# Recognizing a Helical Surface on a MarR Family Regulator

A surface that mixes hydrocarbon with amides and charged groups poses a double problem: a partner must cover the nonpolar atoms while compensating any polar group that it strips of water. The site considered here is such a surface, formed mostly by helices of a bacterial DNA-binding transcriptional regulator of the MarR family. Its partner is a 78-residue minibinder.

Target sequence: MIAHPDFSRLAGAAALGARLRRLSERLDRDSARVYAACGIKFEQRRFGILNQIALNGPMTVGEIAATLQVTHVSVSQARRSLETEALVESLSYAQDARRRPIALTSRGRSLVAKLAPVWEALDECARALNAEAGNLVPLLDRLDDALEARSLFDRTQDRLAARPNSPD

Starting binder sequence: GPRILREPDPYDAYALKTIAKILRGYAEGDPPYRLSPATLRRFSRTFVRIYSEYYDPDAPDGEDGEVFLAARRYLASQ

Predicted structure:
Amino acid sequence: MIAHPDFSRLAGAAALGARLRRLSERLDRDSARVYAACGIKFEQRRFGILNQIALNGPMTVGEIAATLQVTHVSVSQARRSLETEALVESLSYAQDARRRPIALTSRGRSLVAKLAPVWEALDECARALNAEAGNLVPLLDRLDDALEARSLFDRTQDRLAARPNSPD
Amino acid sequence: GPRILREPDPYDAYALKTIAKILRGYAEGDPPYRLSPATLRRFSRTFVRIYSEYYDPDAPDGEDGEVFLAARRYLASQ
């Protein structure tokens, strides 16, 4: 009762983007605490890329981006960061020098082996949280599908064009 | 149970367990991730390769053995 009101909760759907960002940041902070408690230096934002290489072996930037549904730029930035820490390396093939798959180094494989039980525990927690939330994941899928079908840009442009003094 | 040829190291043990969950979820219509055909092929190849390294590929058994056989059938159909 005495607690300060949470404006983003009160704003409802108007705060959709802010709420999603806040939840993501909270999950990342909690994950960071988990890794620190285990004595492991790791940031949750690197999980997707390392996990894909761990599960599939060497992958190109394009293959990782397609699998995770993120931009090529995002994957390239993460690759450079991981290369700086000697966790991954780019392979080159004599038959096709343009195909540069990213592979785990020995240090990267050792890190993944340490992370594996933590990732399994986090996965179990995520499934439990999804259940407590009433099965959030399909709602995220529907939002992804809706925005793919008609972007926020297009949706907003229609509403702006319908206003009485539209500069259209 | 399945005959173990050698104990999986932690890296491969993680890969086997994780890919098995993904492939079983896909086959049962509730995968943890949406999979493109290319991604499904990569997971299937990885599972078959790692499983064969640690377990007898000529006598697959148990839940992971079922995943192994299904993945092999899928790859043969491609």

Every structure here is computed rather than measured, and each verdict on binding is a prediction drawn from a modeled interface. Each mutant is made from, and compared with, the parent sequence, meaning the best design up to that point.

## I19H/R42K

The predicted affinity of I19H/R42K is diminished versus the parent sequence, which stays in place. Binder Ile19 originally rests against target Leu55, and binder Arg42 against target Asn56. The mutant cannot be placed reliably, so its contacts are unknown. A polar imidazole may suit the leucine poorly, but its effect cannot be separated from that of the lysine.

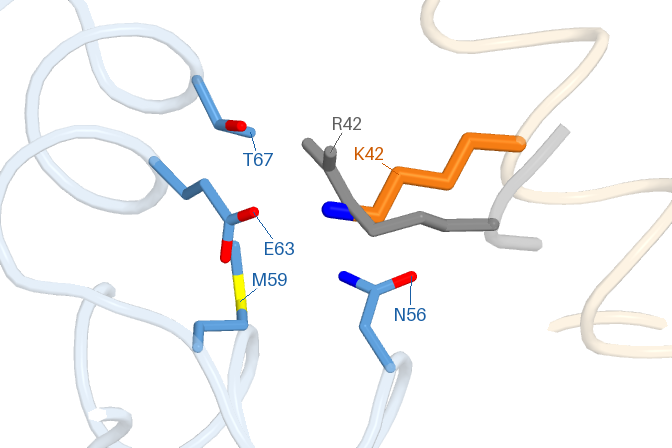
Binder R42K, with the old side chain in gray, the new one in orange, and target Asn56, Met59, Glu63 and Thr67 in blue. Throughout, dashed lines are the polar contacts of just the one model drawn; only those that persist from model to model count as bonds in the text.

## Y11V

For the Y11V mutant, we would expect binding to be far stronger than that of the parent sequence. Tyr11, in the binder's first helix, hydrogen-bonds to the backbone of target Ala54 and touches Ala54, Leu104, Arg109 and Val112. Valine gives up the hydrogen bond and Leu104 but keeps the rest. Meanwhile, binder Asp9 and Asp12 form salt bridges with target Arg109, and binder Pro10 meets target Ala113. The smaller side chain plausibly lets this end of the helix settle better. Y11V is carried forward.

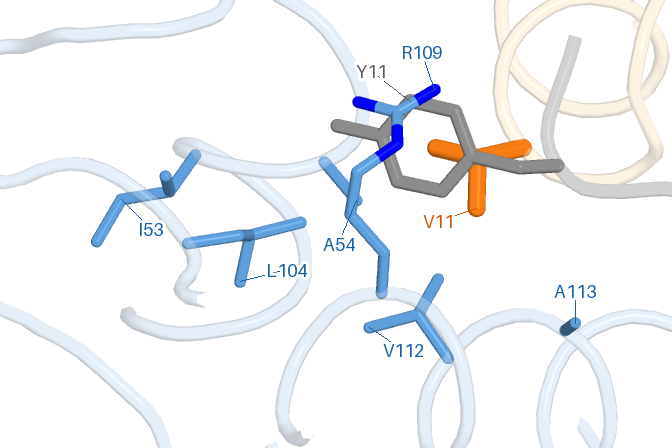
Binder Y11V among target Ala54, Leu104, Arg109, Val112 and Ala113.

## D12Y/K21N

For the D12Y/K21N mutant, predicted affinity declines, and the pair is dropped. Binder Tyr12 only grazes target Arg109, where aspartate makes a salt bridge, and binder Asn21 loses the lysine's faint contact with target Asp123. The missing charge pair is a reasonable explanation, although neither mutation is tested alone.

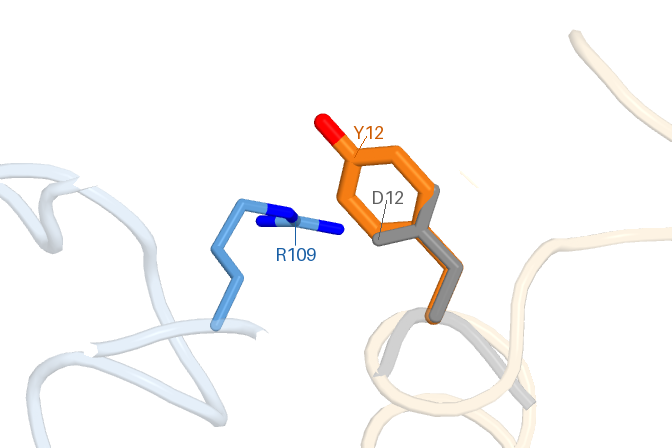
Binder D12Y beside target Arg109.

## A15E/R49P

Incorporating A15E/R49P is predicted to reduce affinity greatly, so the parent sequence stands. Binder Ala15 lies against target Leu55, while Arg49, in the binder's second helix, brushes target Asn56. No dependable arrangement emerges for the mutant. Glutamate would press a charge against hydrocarbon, and proline would interrupt helical hydrogen bonding; either could be responsible.

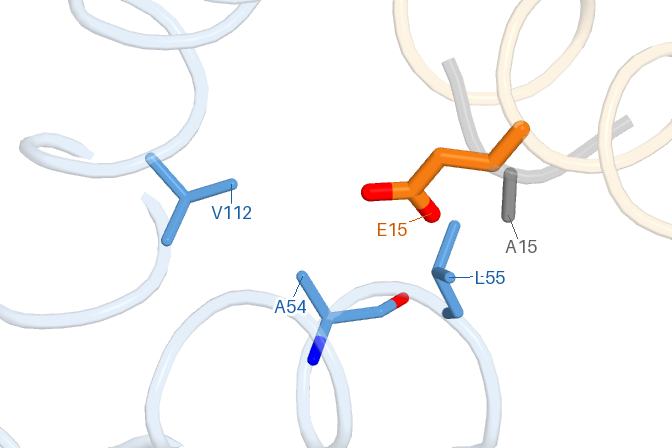
Binder A15E, laid onto the parent's pose, with target Ala54, Leu55 and Val112.

## D12N/F43E

With D12N/F43E, the binder likely ranks far below the parent sequence, and neither mutation is kept. In the parent, binder Asp12 pairs with target Arg109, and binder Phe43 covers target Leu55 and Asn56. The mutant's position is uncertain, but it neutralizes one partner of a salt bridge and trades an aromatic face for a carboxylate, both plausible costs.

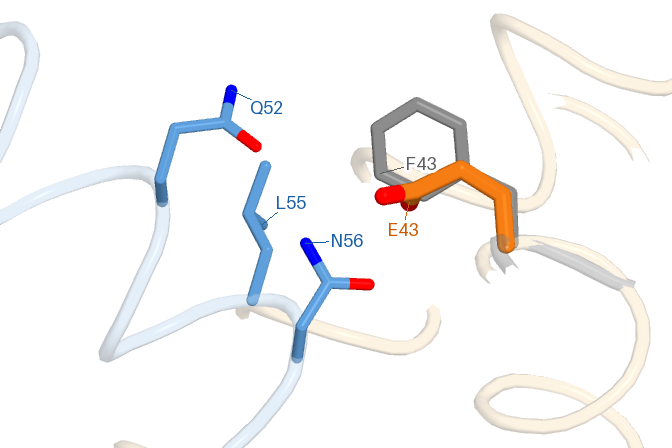
Binder F43E, superimposed on the parent's pose, with target Gln52, Leu55 and Asn56.

## T18R/P32L

The T18R/P32L mutant's engagement with the target likely remains steady, and the parent sequence is unchanged. Binder Arg18 keeps threonine's contact with target Leu55 and adds a salt bridge to Asp123. In the binder's loop, Leu32 meets target Val137, whereas proline only skims Asp141, and binder Pro31 reaches target Pro138. These gains may be offset, since binder Lys21 approaches the like charge of target Arg127 and binder Thr46 loses a hydrogen bond to target Asn56.

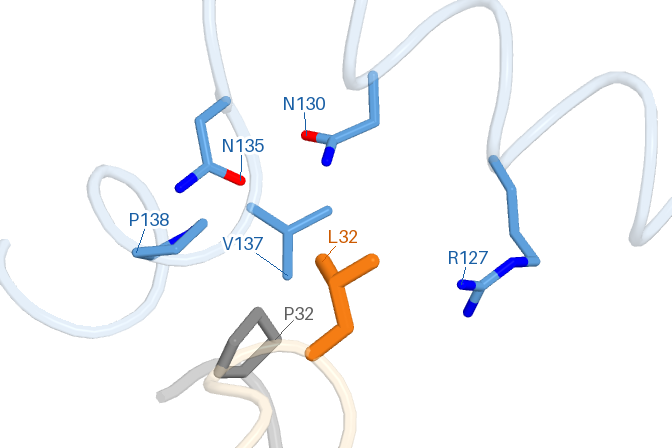
Binder P32L, with the old binder laid onto the new pose, near target Arg127, Val137 and Pro138.

## V11D

The predicted affinity of V11D is sharply diminished, and valine stays. Binder Val11 nestles against target Ala54, Arg109 and Val112, whereas the aspartate mutant yields no trustworthy complex. Despite the nearby arginine, dehydrating a carboxylate in this largely nonpolar setting probably costs too much.

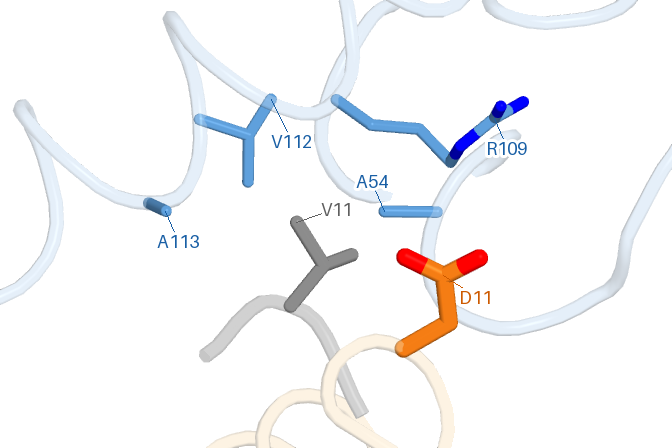
Binder V11D among target Ala54, Arg109, Val112 and Ala113.

## R42A

For the R42A mutant, we would expect weaker binding than for the parent sequence, which is retained. From the second helix, binder Arg42 lies along target Asn56 and Met59 and hydrogen-bonds to Thr67. Alanine scarcely reaches even Asn56, suggesting that this position benefits from length and a polar tip.

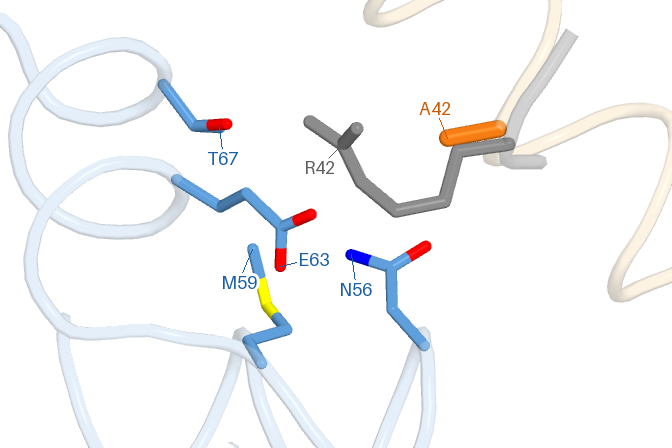
Binder R42A with target Asn56, Met59, Glu63 and Thr67.

## Y33W

For the Y33W mutant, computed affinity holds steady, and the mutation is not adopted. Tyr33, in the binder's loop, has no persistent partner in this parent, while tryptophan leans on target Asp141. An indole laid against a carboxylate apparently contributes little.

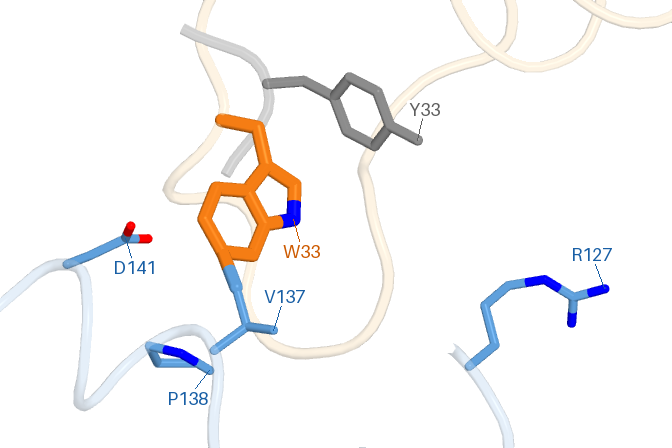
Binder Y33W near target Arg127, Val137, Pro138 and Asp141.

## P32L/F43Y

Incorporating P32L/F43Y is predicted to boost affinity, and this mutant becomes the parent sequence. Binder Tyr43 preserves the ring's packing against target Leu55 and Asn56 and adds a hydrogen bond to Gln52. Binder Leu32 again exchanges a marginal contact with target Asp141 for packing against Val137. Binder Pro31 meets target Pro138, and binder Tyr33 hydrogen-bonds to target Arg127. Because P32L brings no net gain alongside T18R, the new hydroxyl is an attractive explanation, but no mutant isolates it.

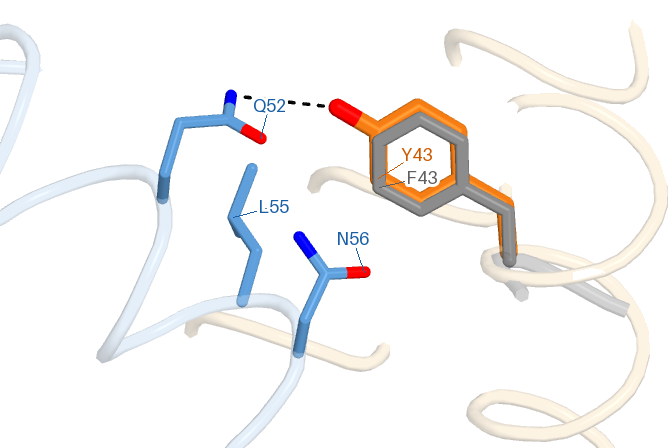
Binder F43Y beside target Gln52, Leu55 and Asn56.

## V11A/Y43M

With V11A/Y43M, the binder likely ranks far below the parent sequence, and the pair is discarded. Binder Ala11 retains target Arg109 but loses Ala54 and Val112. Binder Met43 retains target Leu55 but loses Asn56 and the hydrogen bond to Gln52. Binder Tyr14 also slips off target Glu120. Binder Thr46 gains packing on target Leu55 and a bond to the Asn56 backbone, apparently too little to offset thinner contact along both helices.

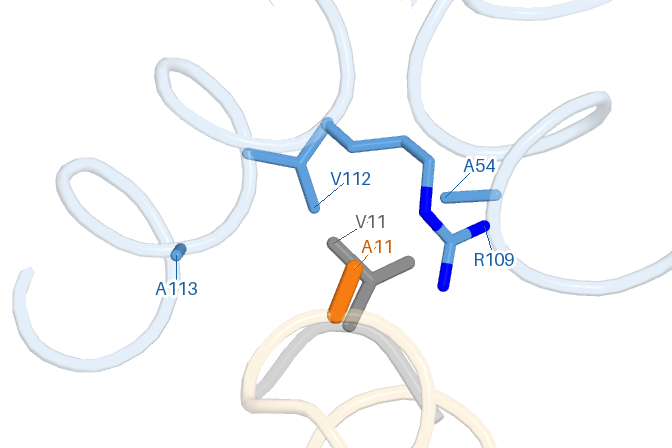
Binder V11A among target Ala54, Arg109, Val112 and Ala113.

## V11E

The V11E mutant's engagement with the target likely fades severely, so valine is kept. Binder Glu11 touches target Arg109 without forming a salt bridge, and valine's contacts with target Ala54 and Val112 disappear. Together with the aspartate and tyrosine results, this suggests a preference for compact hydrocarbon.

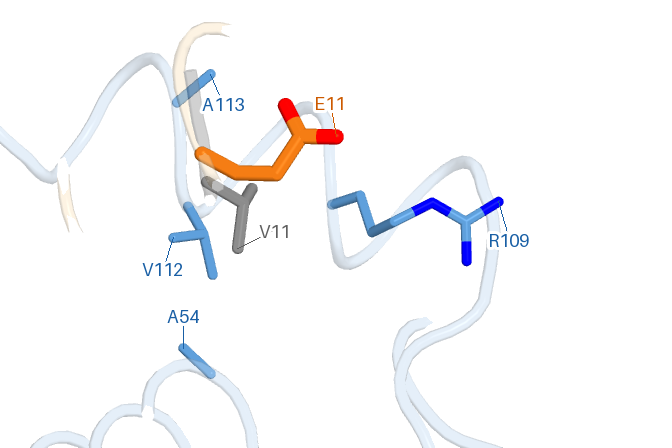
Binder V11E with target Ala54, Arg109, Val112 and Ala113.

## P10Y/Y14V

The predicted affinity of P10Y/Y14V is greatly diminished, leaving the parent sequence in place. Binder Pro10 sits on target Ala113, while binder Tyr14 hydrogen-bonds to target Asn51 and spans Leu55, Ala116, Trp119 and Glu120. The mutant has no well-defined placement. Valine could hardly cover the same ground, and a ring at binder position 10 may add crowding.

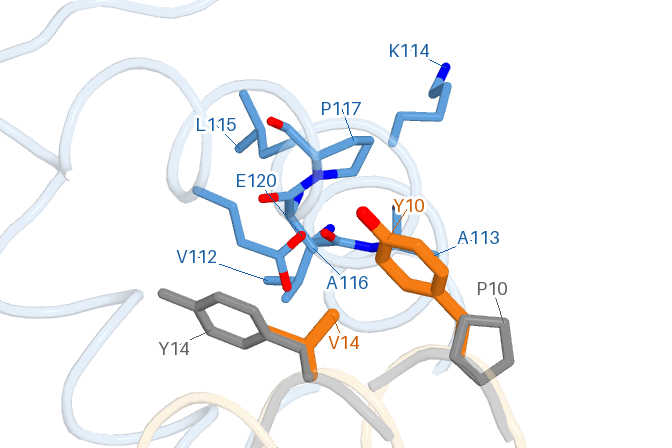
Binder P10Y and Y14V, laid onto the parent's pose, near target Val112, Ala113, Ala116 and Glu120.

## A15L/Y33W

For the A15L/Y33W mutant, we would expect far weaker binding, and both mutations are left behind. In the parent sequence, binder Ala15 touches target Leu55 and binder Tyr33 bonds to target Arg127; the mutant's contacts cannot be assigned with confidence. Leucine may be too bulky for the alanine's place. However, the neutral result for Y33W alone comes from a parent lacking the Arg127 bond, so tryptophan may share the cost here.

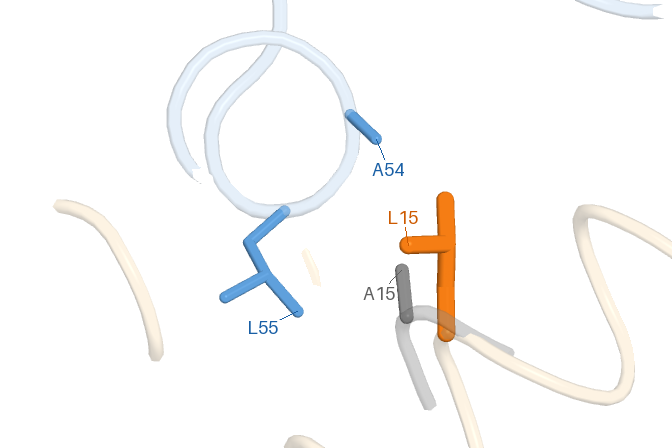
Binder A15L beside target Ala54 and Leu55.

## R34I

For the R34I mutant, predicted affinity holds steady, and arginine remains. Binder Arg34 forms salt bridges with target Asp141 and Asp145, whereas isoleucine merely brushes Asp141. These loop charge pairs may earn little more than they cost in lost hydration and mobility.

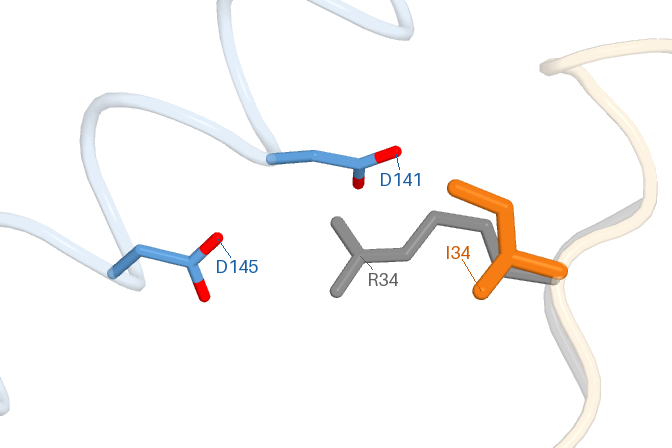
Binder R34I opposite target Asp141 and Asp145.

## T46S

Incorporating T46S is expected to boost affinity, and the mutation joins the parent sequence. Binder Thr46 makes only glancing contact with target Leu55 and Asn56, while serine hydrogen-bonds to the Leu55 backbone. Binder Val11 gains target Ala113, and binder Arg42 exchanges its bond to target Thr67 for packing against Glu63. Threonine makes the same backbone bond in the starting design, so removing its methyl group perhaps eases the fit in this particular background.

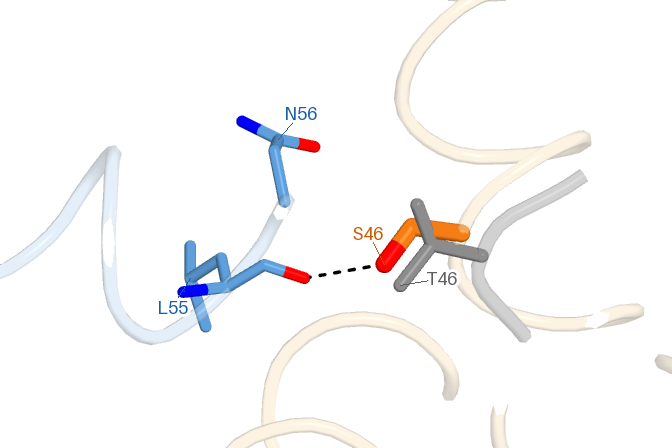
Binder T46S beside target Leu55 and Asn56.

## R34N

With R34N, the binder likely ranks alongside the parent sequence, which is retained. Binder Arg34 touches target Asp141 and pairs with Asp145, but asparagine finds no lasting partner. Binder Arg42 also leaves target Glu63. As with isoleucine, the contacts of binder position 34 appear dispensable.

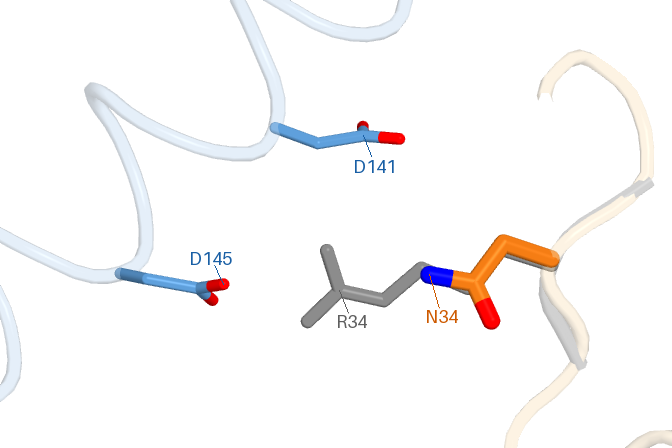
Binder R34N opposite target Asp141 and Asp145.

## L32I

The L32I mutant's engagement with the target likely remains steady, and leucine is kept. Both isomers rest on target Val137, and isoleucine also reaches target Arg127. This position in the binder's loop seems indifferent to where the side chain branches.

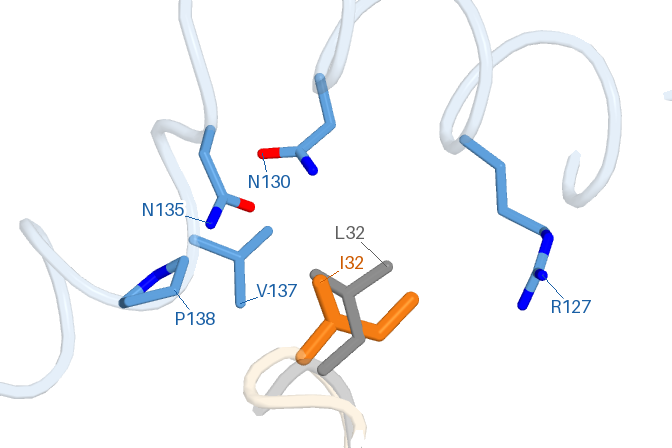
Binder L32I near target Arg127, Asn130, Asn135, Val137 and Pro138.

## Y11V/P32L/F43Y/T46S

The best design of the series carries Y11V/P32L/F43Y/T46S. Its interface is modeled with confidence, and it is predicted to bind far better than the starting design.

Final binder sequence: GPRILREPDPVDAYALKTIAKILRGYAEGDPLYRLSPATLRRYSRSFVRIYSEYYDPDAPDGEDGEVFLAARRYLASQ

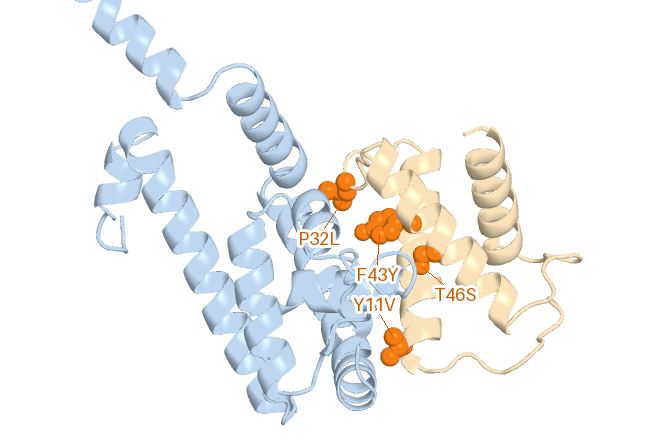
The final complex, with the target in pale blue, the binder in pale orange, and the Y11V/P32L/F43Y/T46S side chains as orange spheres.

## What the target asks of a binder

The predictions favor two helices closing around target Leu55, which is contacted by binder Tyr14, Ala15, Thr18, Ile19 and Tyr43. On the binder's first helix, the clearest preference is for compact, nonpolar valine at position 11. Paired mutations suggest, less directly, keeping a broad aromatic residue at 14, a small one at 15, and aspartate at 12, which joins binder Asp9 in pairing with target Arg109.

On the binder's second helix, the models favor a long arginine at 42 across target Asn56 and Met59, tyrosine at 43 within reach of target Gln52, and serine at 46 bonded to the target backbone. The binder's loop is more permissive: leucine and isoleucine serve alike at 32, and position 34 need not be charged.

The predictions argue against a carboxylate or a large ring at binder position 11 and against truncating binder Arg42. More tentatively, they disfavor charge or bulk at binder position 15, loss of the rings at 14 and 43, and proline within the second helix. Added contacts alone do not assure better predicted binding, which appears to depend most on close fit around target Ala54, Leu55 and Val112.